# Reshaping a nanobody against the Lid2 ARID domain

The target, the ARID domain of Schizosaccharomyces pombe Lid2: YEKNYDYFKKLKAFHESRGLYFYHPPIIGNRPVDFLRLRNAISKFTNSGSSLNNEILHKVIIYLRLEDTKEVRQVLTRCYDRYIKPFERDSS

The starting nanobody: QLQLVESGGGLVQAGGSMRLSCAASGSITYYQMGWHRQAPGKQRELVAAIWVEFTYYDDSVKGRFTISRDNTKNTVYLQMNSLKVEDTAVYYCARQDFLYGTPPYWGQGTQVTVSS

In silico complex, binder last:
């Protein structure tokens, strides 16, 4: 759990230095999104920098033990495209 | 086995304040700690959560409720101000794993009753 906290702090700091502010991970099913686990799950099924297609997104959702709904797809896609992908691309 | 014990509930007049406490028998440092509430005939709903220093509030309580914690005491608090009759519920403390499908640890709950 400490690695998830360290990852989230770095991610948050990266985006805040660029004027994007958020105070808590998005909530799905009363639980915060684990950004490190999401990033690792995406890396398991695709190469970095790619957009998530519907098949890959379904595999990620099942891997994370989430219900595959429109709302979950929207939240996870936003987490990856807006927060994870820019951070991973620019903080190497 | 983790145990969570809520305290601080009771009767309060609308507009009043109340502070709930949740004592954990183990570490809470890197877990999400949450306050949920359940009114009669309604589903249990997340009211506020804290993960390390990061806080979340349901829109119905923003600006009125403050979640905090003391890691040295393994204790989470909910400060409730400007209480409304619709805040009447049993308030439950929870410690949650990040994995969906893993059940939370729940306390037994504490009743909060707001009278007009």
């Amino acid at each position: 759990y400490e690695k998830n906290y360290d990852y989230f702090k770095k991610l948050k700091a990266f985006h805040e230095s660029r004027g994007l502010y958020f105070y808590h991970p998005p909530i799905i099913g009363n639980r915060p999104v684990d950004f490190l686990r999401l990033r690792n799950a995406i890396s398991k099924f695709t190469n970095s920098g790619s957009s998530l297609n519907n098949e890959i997104l379904h595999k990620v959702i099942i891997y994370l033990r989430l219900e595959d709904t429109k709302e979950v797809r929207q939240v996870l896609t936003r987490c990856y495209d807006r927060y994870i992908k820019p951070f991973e691309r620019d903080s190497s | 086995q983790l145990q969570l014990v809520e305290s601080g509930g009771g009767l309060v007049q609308a507009g009043g304040s109340m502070r709930l406490s949740c004592a954990a028998s183990g570490s809470i440092t890197y877990y999400q700690m949450g306050w949920h509430r359940q009114a009669p005939g309604k589903q249990r709903e997340l009211v506020a959560a804290i993960w390390v220093e990061f806080t979340y509030y349901d829109d119905s309580v923003k600006g009125r409720f403050t979640i905090s914690r003391d890691n040295t005491k393994n204790t989470v608090y909910l400060q409730m101000n400007s209480l409304k009759v619709e805040d009447t519920a049993v308030y439950y403390c929870a410690r949650q794993d990040f994995l969906y499908g893993t059940p939370p640890y729940w306390g037994q709950g504490t009743q909060v009753t707001v009278s007009s």

Both chains are numbered sequentially, without an antibody scheme. The site combines a target helix bearing Tyr5, Phe8 and Lys9, a loop running from Tyr23 to Asp34, and a flank around Arg37, Leu64 and Leu66. At the start, the binder's CDR2 covers the helix, CDR1 reaches target Tyr1 and Pro32, CDR3 follows the loop onto the flank, and the framework meets target Asn30.

Structures and outcomes are computed, not measured: each effect reflects how a structure prediction model scores the interface.

## 1. Q32F+Y100G

Q32F+Y100G is superior to the start by the score and becomes the incumbent. In CDR1, Gln32 hydrogen-bonds to the backbone of target Asn30; Phe32 gives that up, keeps target Pro32 and adds Ile27. In CDR3, Tyr100 lies against target Arg65 and Leu66, whereas glycine hardly reaches the flank, and neighboring Leu99 gains a backbone hydrogen bond to target Pro32. Either replacement could be responsible.

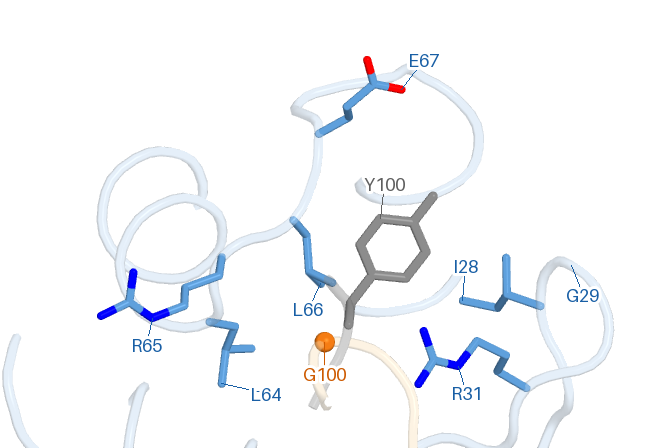
Y100G, with the old side chain gray, the new residue orange, and target residues including Leu64, Arg65 and Leu66 blue. The close-ups each come from a single predicted structure, whose polar contacts are dashed; only those that persist from model to model count as bonds in the text.

## 2. V52Y

With V52Y, the design is superior by the score and takes over as incumbent. Both side chains at this CDR2 position rest on target Tyr5, and the ring plausibly offers it a broader surface. The gain comes although binder Tyr30 and Asp97 lose hydrogen bonds to target Glu2 and Tyr1, respectively.

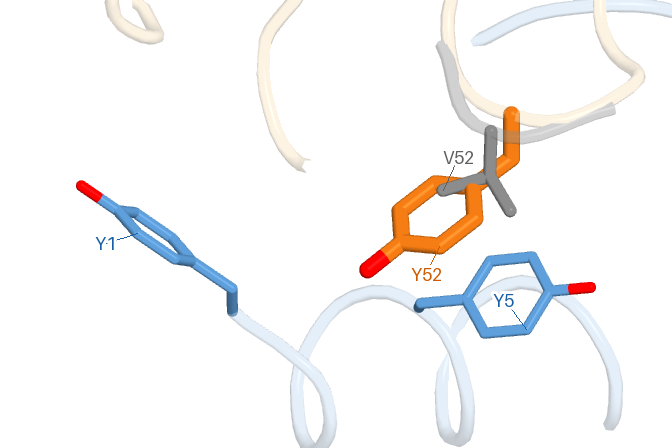
V52Y beside target Tyr1 and Tyr5.

## 3. L99A

L99A scores about level with the incumbent, which stays. Leu99 in CDR3 contacts target Ile28, Arg31 and Leu66; alanine keeps only Arg31 of these, along with the backbone hydrogen bond to target Pro32. The main chain may matter more here than the leucine's bulk.

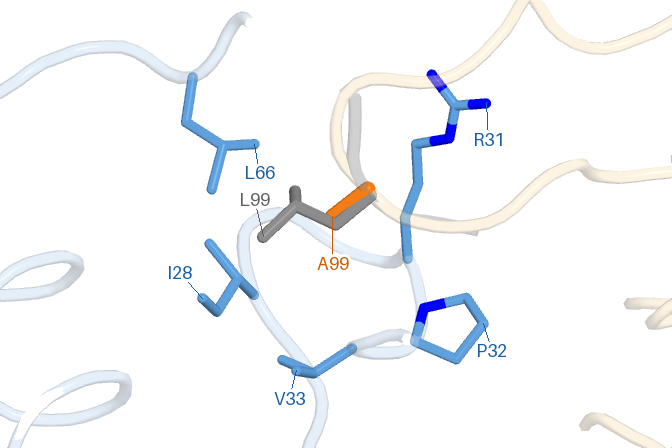
L99A with target Ile28, Arg31, Pro32 and Leu66.

## 4. F54I+L99A

The pair F54I+L99A leaves the score essentially unchanged and is not adopted. In CDR2, Phe54 lies along target Tyr5, Phe8, Lys9 and Lys12. Isoleucine keeps the aromatics and trades the lysines for target His24, while binder Glu53 forms a salt bridge to target Lys9. Ala99 again sheds hydrophobic contacts, and gains and losses appear to balance.

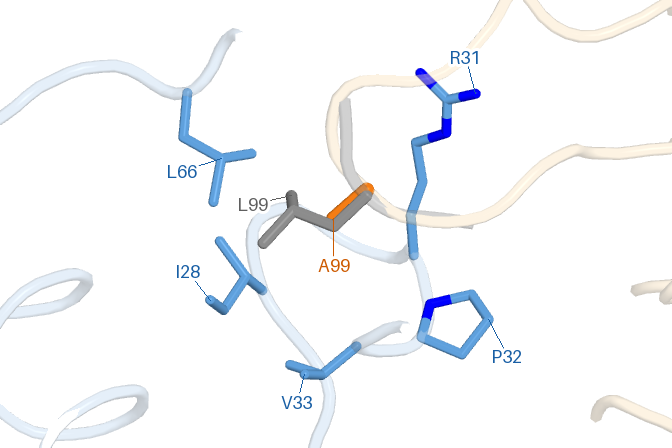
The L99A replacement among target Ile28, Arg31, Pro32 and Val33.

## 5. F54I+Q96L

F54I+Q96L is inferior by the score, so the incumbent stands. Binder Ile54 now touches target Phe8 and His24 but not Tyr5. In CDR3, Gln96 hydrogen-bonds to the backbone of target Asn30, which a leucine side chain cannot do, and framework His36 and Leu46 also lose Asn30. That lost bond is a reasonable suspect, though this design does not isolate it.

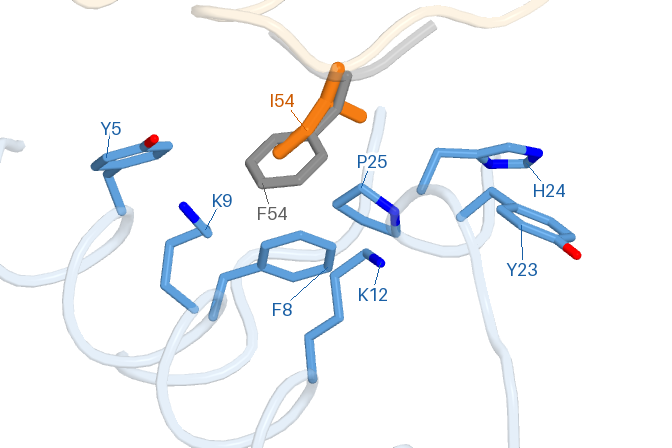
F54I near target Tyr5, Phe8, Lys9, Lys12 and His24.

## 6. Y30L

Y30L roughly ties the incumbent and is not kept. This CDR1 residue exchanges target Tyr1 for Glu2. New polar contacts appear elsewhere, to target Asn30 and Lys9, without a net benefit. The binder does not seem to depend on a ring at position 30.

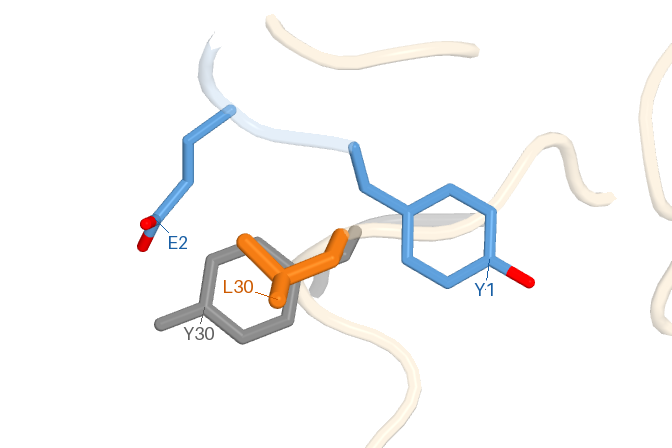
Y30L next to target Tyr1 and Glu2.

## 7. Q96L

On its own, Q96L is inferior by the score and is discarded. The hydrogen bond to the backbone of target Asn30 disappears again, as does the packing of binder His36 and Leu46 against that residue. This replacement is therefore enough to cause a loss like that of design 5, probably by depriving a polar backbone group of its partner.

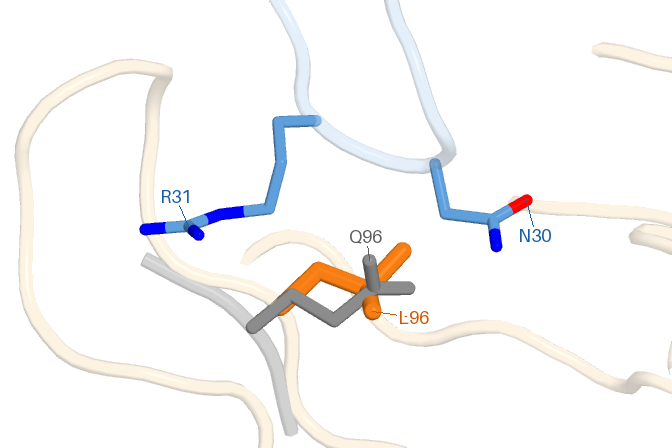
Q96L with target Asn30 and Arg31.

## 8. G100I

The score puts G100I far below the incumbent, a markedly inferior design. Where binder Gly100 only grazes the flank, isoleucine presses against target Arg37 and Leu64 and adds a backbone hydrogen bond with Arg37. However, binder Asp97 loses its bond to target Arg31, and the framework loses its packing on Asn30. Bulk here may lever the binder off the loop.

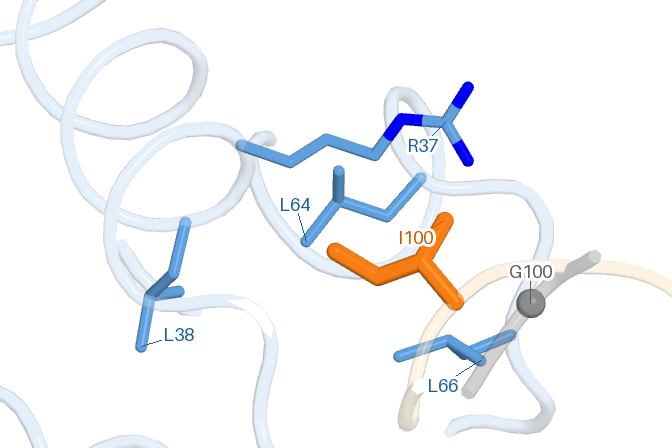
G100I among target Arg37, Leu38, Leu64 and Leu66.

## 9. D97E

D97E makes no appreciable difference to the score, and the incumbent remains. Either acid at this CDR3 position has a backbone hydrogen bond with target Arg31. With charge and contact preserved, the extra methylene seems simply to be tolerated.

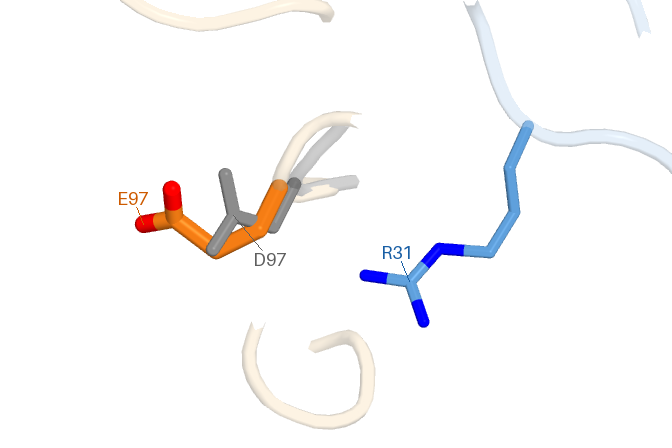
D97E beside target Arg31.

## 10. F32Y

F32Y proves superior by the score and gives a new incumbent. Binder Phe32 sits against target Ile27 and Pro32; tyrosine keeps Pro32, exchanges Ile27 for His24, and hydrogen-bonds to that histidine. The added hydroxyl probably anchors a ring that already suits the loop. Framework Arg44 and Leu46 also gain backbone hydrogen bonds with target Asn30.

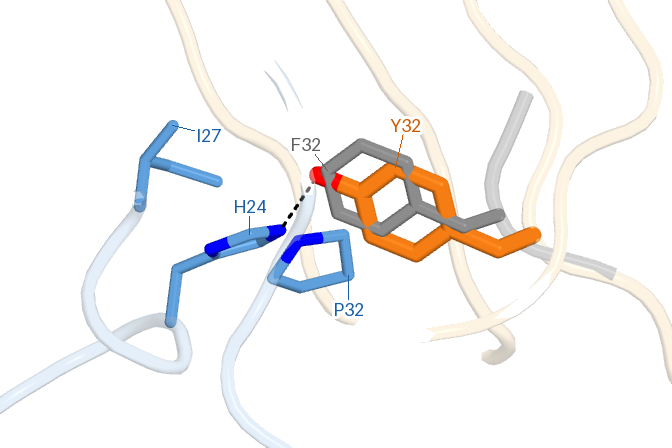
F32Y with target His24, Ile27 and Pro32.

## 11. G101D

G101D is far inferior by the score and is dropped. Gly101 in CDR3 makes only glancing contact, while aspartate gains a salt bridge to target Arg37 and a backbone hydrogen bond with Arg31. Yet binder Arg44 and Leu46 lose their bonds to target Asn30, and Asp97 its bond to target Arg31. CDR3 may need glycine's flexibility more than an ion pair.

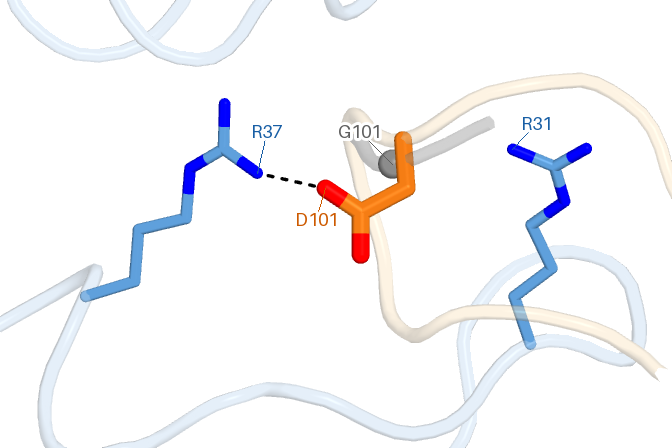
G101D near target Arg31 and Arg37.

## 12. F54D

By the score, F54D is greatly inferior to the incumbent. Binder Asp54 forms salt bridges to target Lys9 and Lys12 and a hydrogen bond to Tyr5, but gives up the phenylalanine's packing along the helix, including Phe8. Adjacent Glu53 also loses target Tyr5. Charge pairing with flexible lysines apparently cannot substitute for covering the aromatic patch.

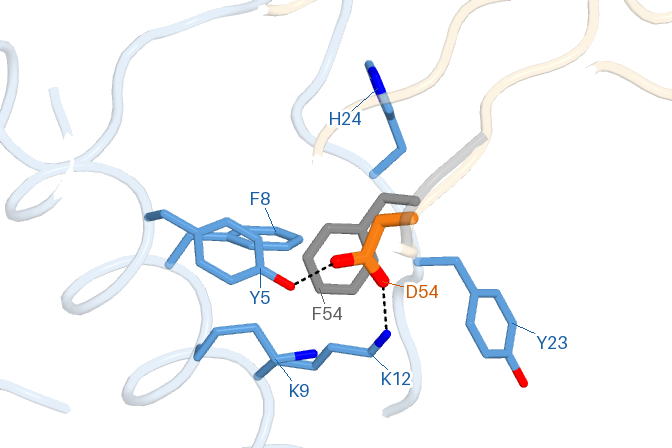
F54D with target Tyr5, Phe8, Lys9 and Lys12.

## 13. Y32E

Y32E yields a design far inferior by the score, and the incumbent holds. The binder loses the ring that contacts target His24 and Pro32, along with the hydroxyl that bonds to His24. No reliable placement of the binder is predicted, so new contacts cannot explain the result; a charged, flexible side chain may fit this spot poorly.

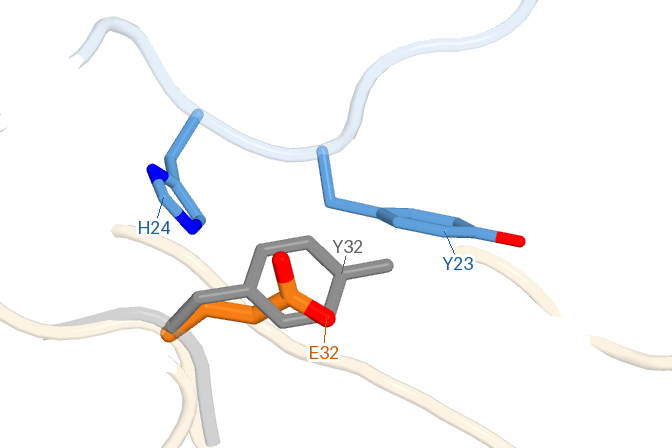
Y32E near target Tyr23 and His24, with the old binder laid onto the new pose.

## 14. Y32Q+Q96S

Together, Y32Q+Q96S are inferior by the score and are not carried forward. Binder Gln32 resumes its starting contacts with target Asn30 and Pro32, abandoning His24. Ser96 preserves the hydrogen bond to the target Asn30 backbone, but framework Arg44 and Leu46 lose theirs to that residue. Removing the tyrosine is a plausible cause, although the serine may contribute.

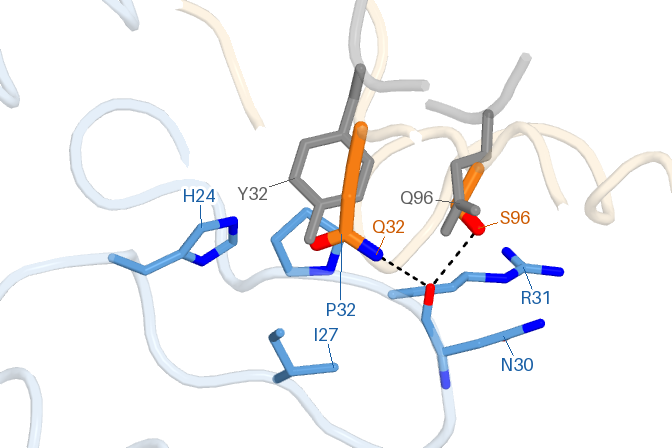
Y32Q+Q96S with target His24, Ile27, Asn30, Arg31 and Pro32.

## 15. L99Y

L99Y comes out inferior by the score, leaving the incumbent in place. Like leucine, binder Tyr99 contacts target Ile28, Arg31 and Leu66 and keeps the backbone bond to Pro32. It trades target Val33 for Val72 and loses the backbone hydrogen bond with Arg37. The ring may be too large, though these modest changes do not settle the cause.

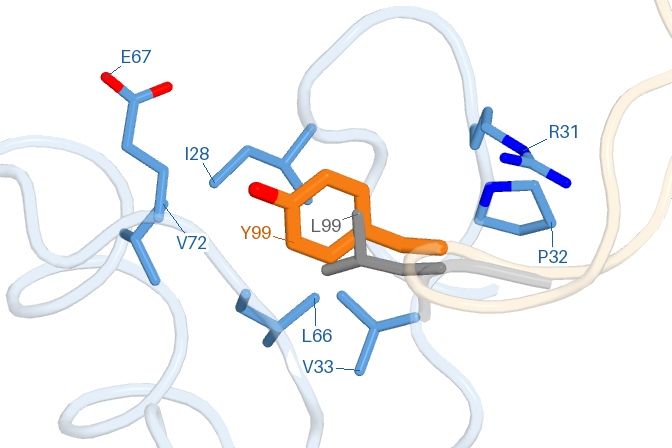
L99Y among target Ile28, Arg31, Val33, Leu66 and Val72.

## 16. F54I+L99A

Made on the incumbent carrying Tyr32, F54I+L99A is superior by the score and is adopted. Binder Ile54 again keeps target Tyr5 and Phe8 and swaps the lysines for His24. Ala99 releases target Ile28, Val33 and Leu66 but retains backbone hydrogen bonds with Pro32 and Arg37.

The same pair is neutral in design 4, which differs only in having binder Phe32. Perhaps Ile54 and Tyr32 cooperate around target His24, or the Arg37 bond, absent in design 4, matters. Neither replacement can be credited alone.

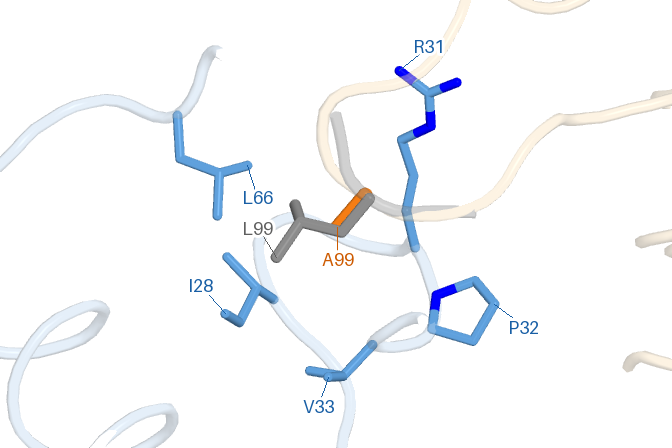
L99A alongside target Ile28, Arg31, Pro32, Val33 and Leu66.

## 17. Y32M

Against the new incumbent, Y32M is inferior by the score and is set aside. Methionine still touches target Pro32 but neither contacts nor hydrogen-bonds to His24. Binder Gln96 and Ala99 also lose their bonds to target Asn30 and Arg37, respectively. Hydrophobicity alone seems unable to match the tyrosine.

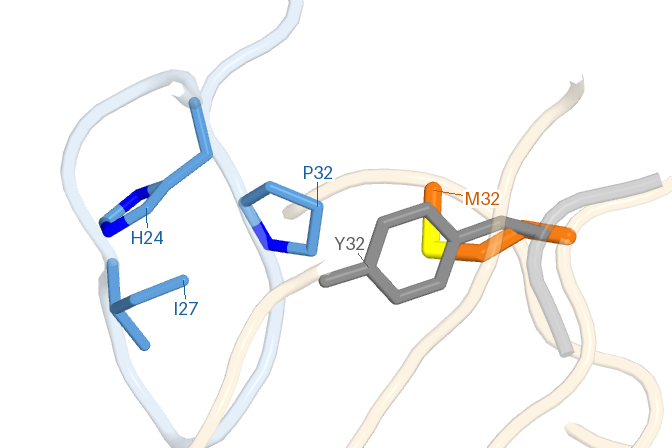
Y32M with target His24, Ile27 and Pro32.

## 18. Q96E

Q96E is slightly inferior by the score, and the incumbent is retained. Binder Glu96 only brushes target Tyr1, Asn30 and Arg31, and the hydrogen bond to the Asn30 backbone is gone, as are the framework's bonds to that residue. Glutamate has glutamine's shape but lacks its amide donor, a likely reason for the small loss.

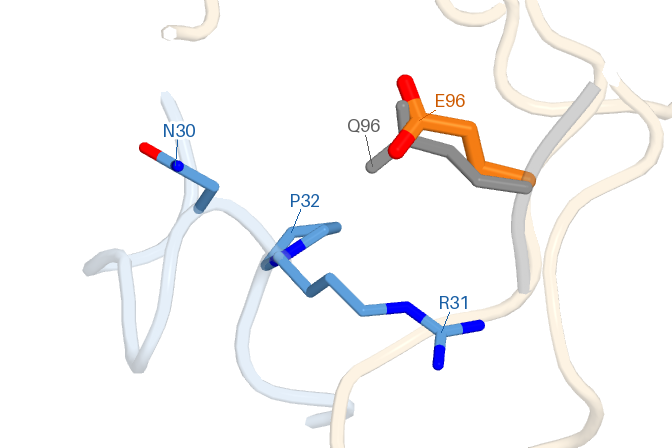
Q96E beside target Asn30, Arg31 and Pro32.

## The final design and what the target wants

The best overall is design 16: QLQLVESGGGLVQAGGSMRLSCAASGSITYYYMGWHRQAPGKQRELVAAIWYEITYYDDSVKGRFTISRDNTKNTVYLQMNSLKVEDTAVYYCARQDFAGGTPPYWGQGTQVTVSS

It carries Q32Y+V52Y+F54I+L99A+Y100G, is far superior to the start by the score, and has a confidently predicted interface.

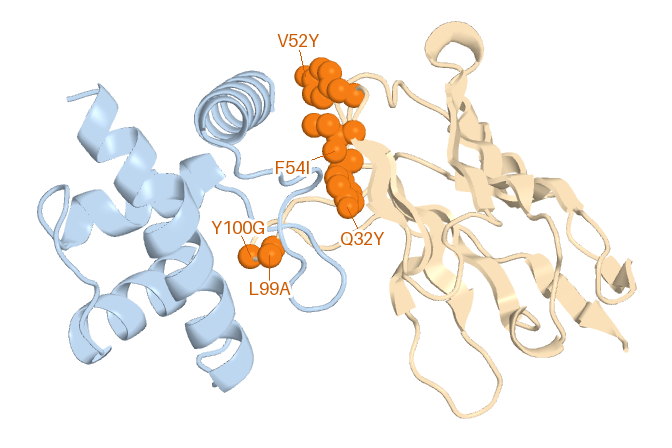
The whole final complex, with the target pale blue, the binder pale orange and side chains that differ from the start as orange spheres.

On the target helix, the predictions favor hydrophobic cover for Tyr5 and Phe8, supplied by binder Trp51, Tyr52 and a nonpolar residue at 54. Phenylalanine serves there, and isoleucine paired with Ala99 does better once Tyr32 is present.

On the target loop, they favor tyrosine at binder position 32, with a ring for target Pro32 and a hydroxyl for His24, and a hydrogen-bond donor such as glutamine at 96 for the target Asn30 backbone. Framework Arg44 and Leu46 also hold Asn30, while binder Asp97, Phe98, Ala99 and Thr102 engage target Arg31 and Pro32, largely through backbone hydrogen bonds.

The predictions also favor a compact CDR3 tip, with alanine or leucine rather than tyrosine at 99 and glycine at 100 and 101. They most strongly disfavor isoleucine at 100 and acidic side chains at 32, 54 and 101. Even new salt bridges to the target's lysines or arginine do not appear to repay lost hydrophobic packing or a disturbed hold on the loop.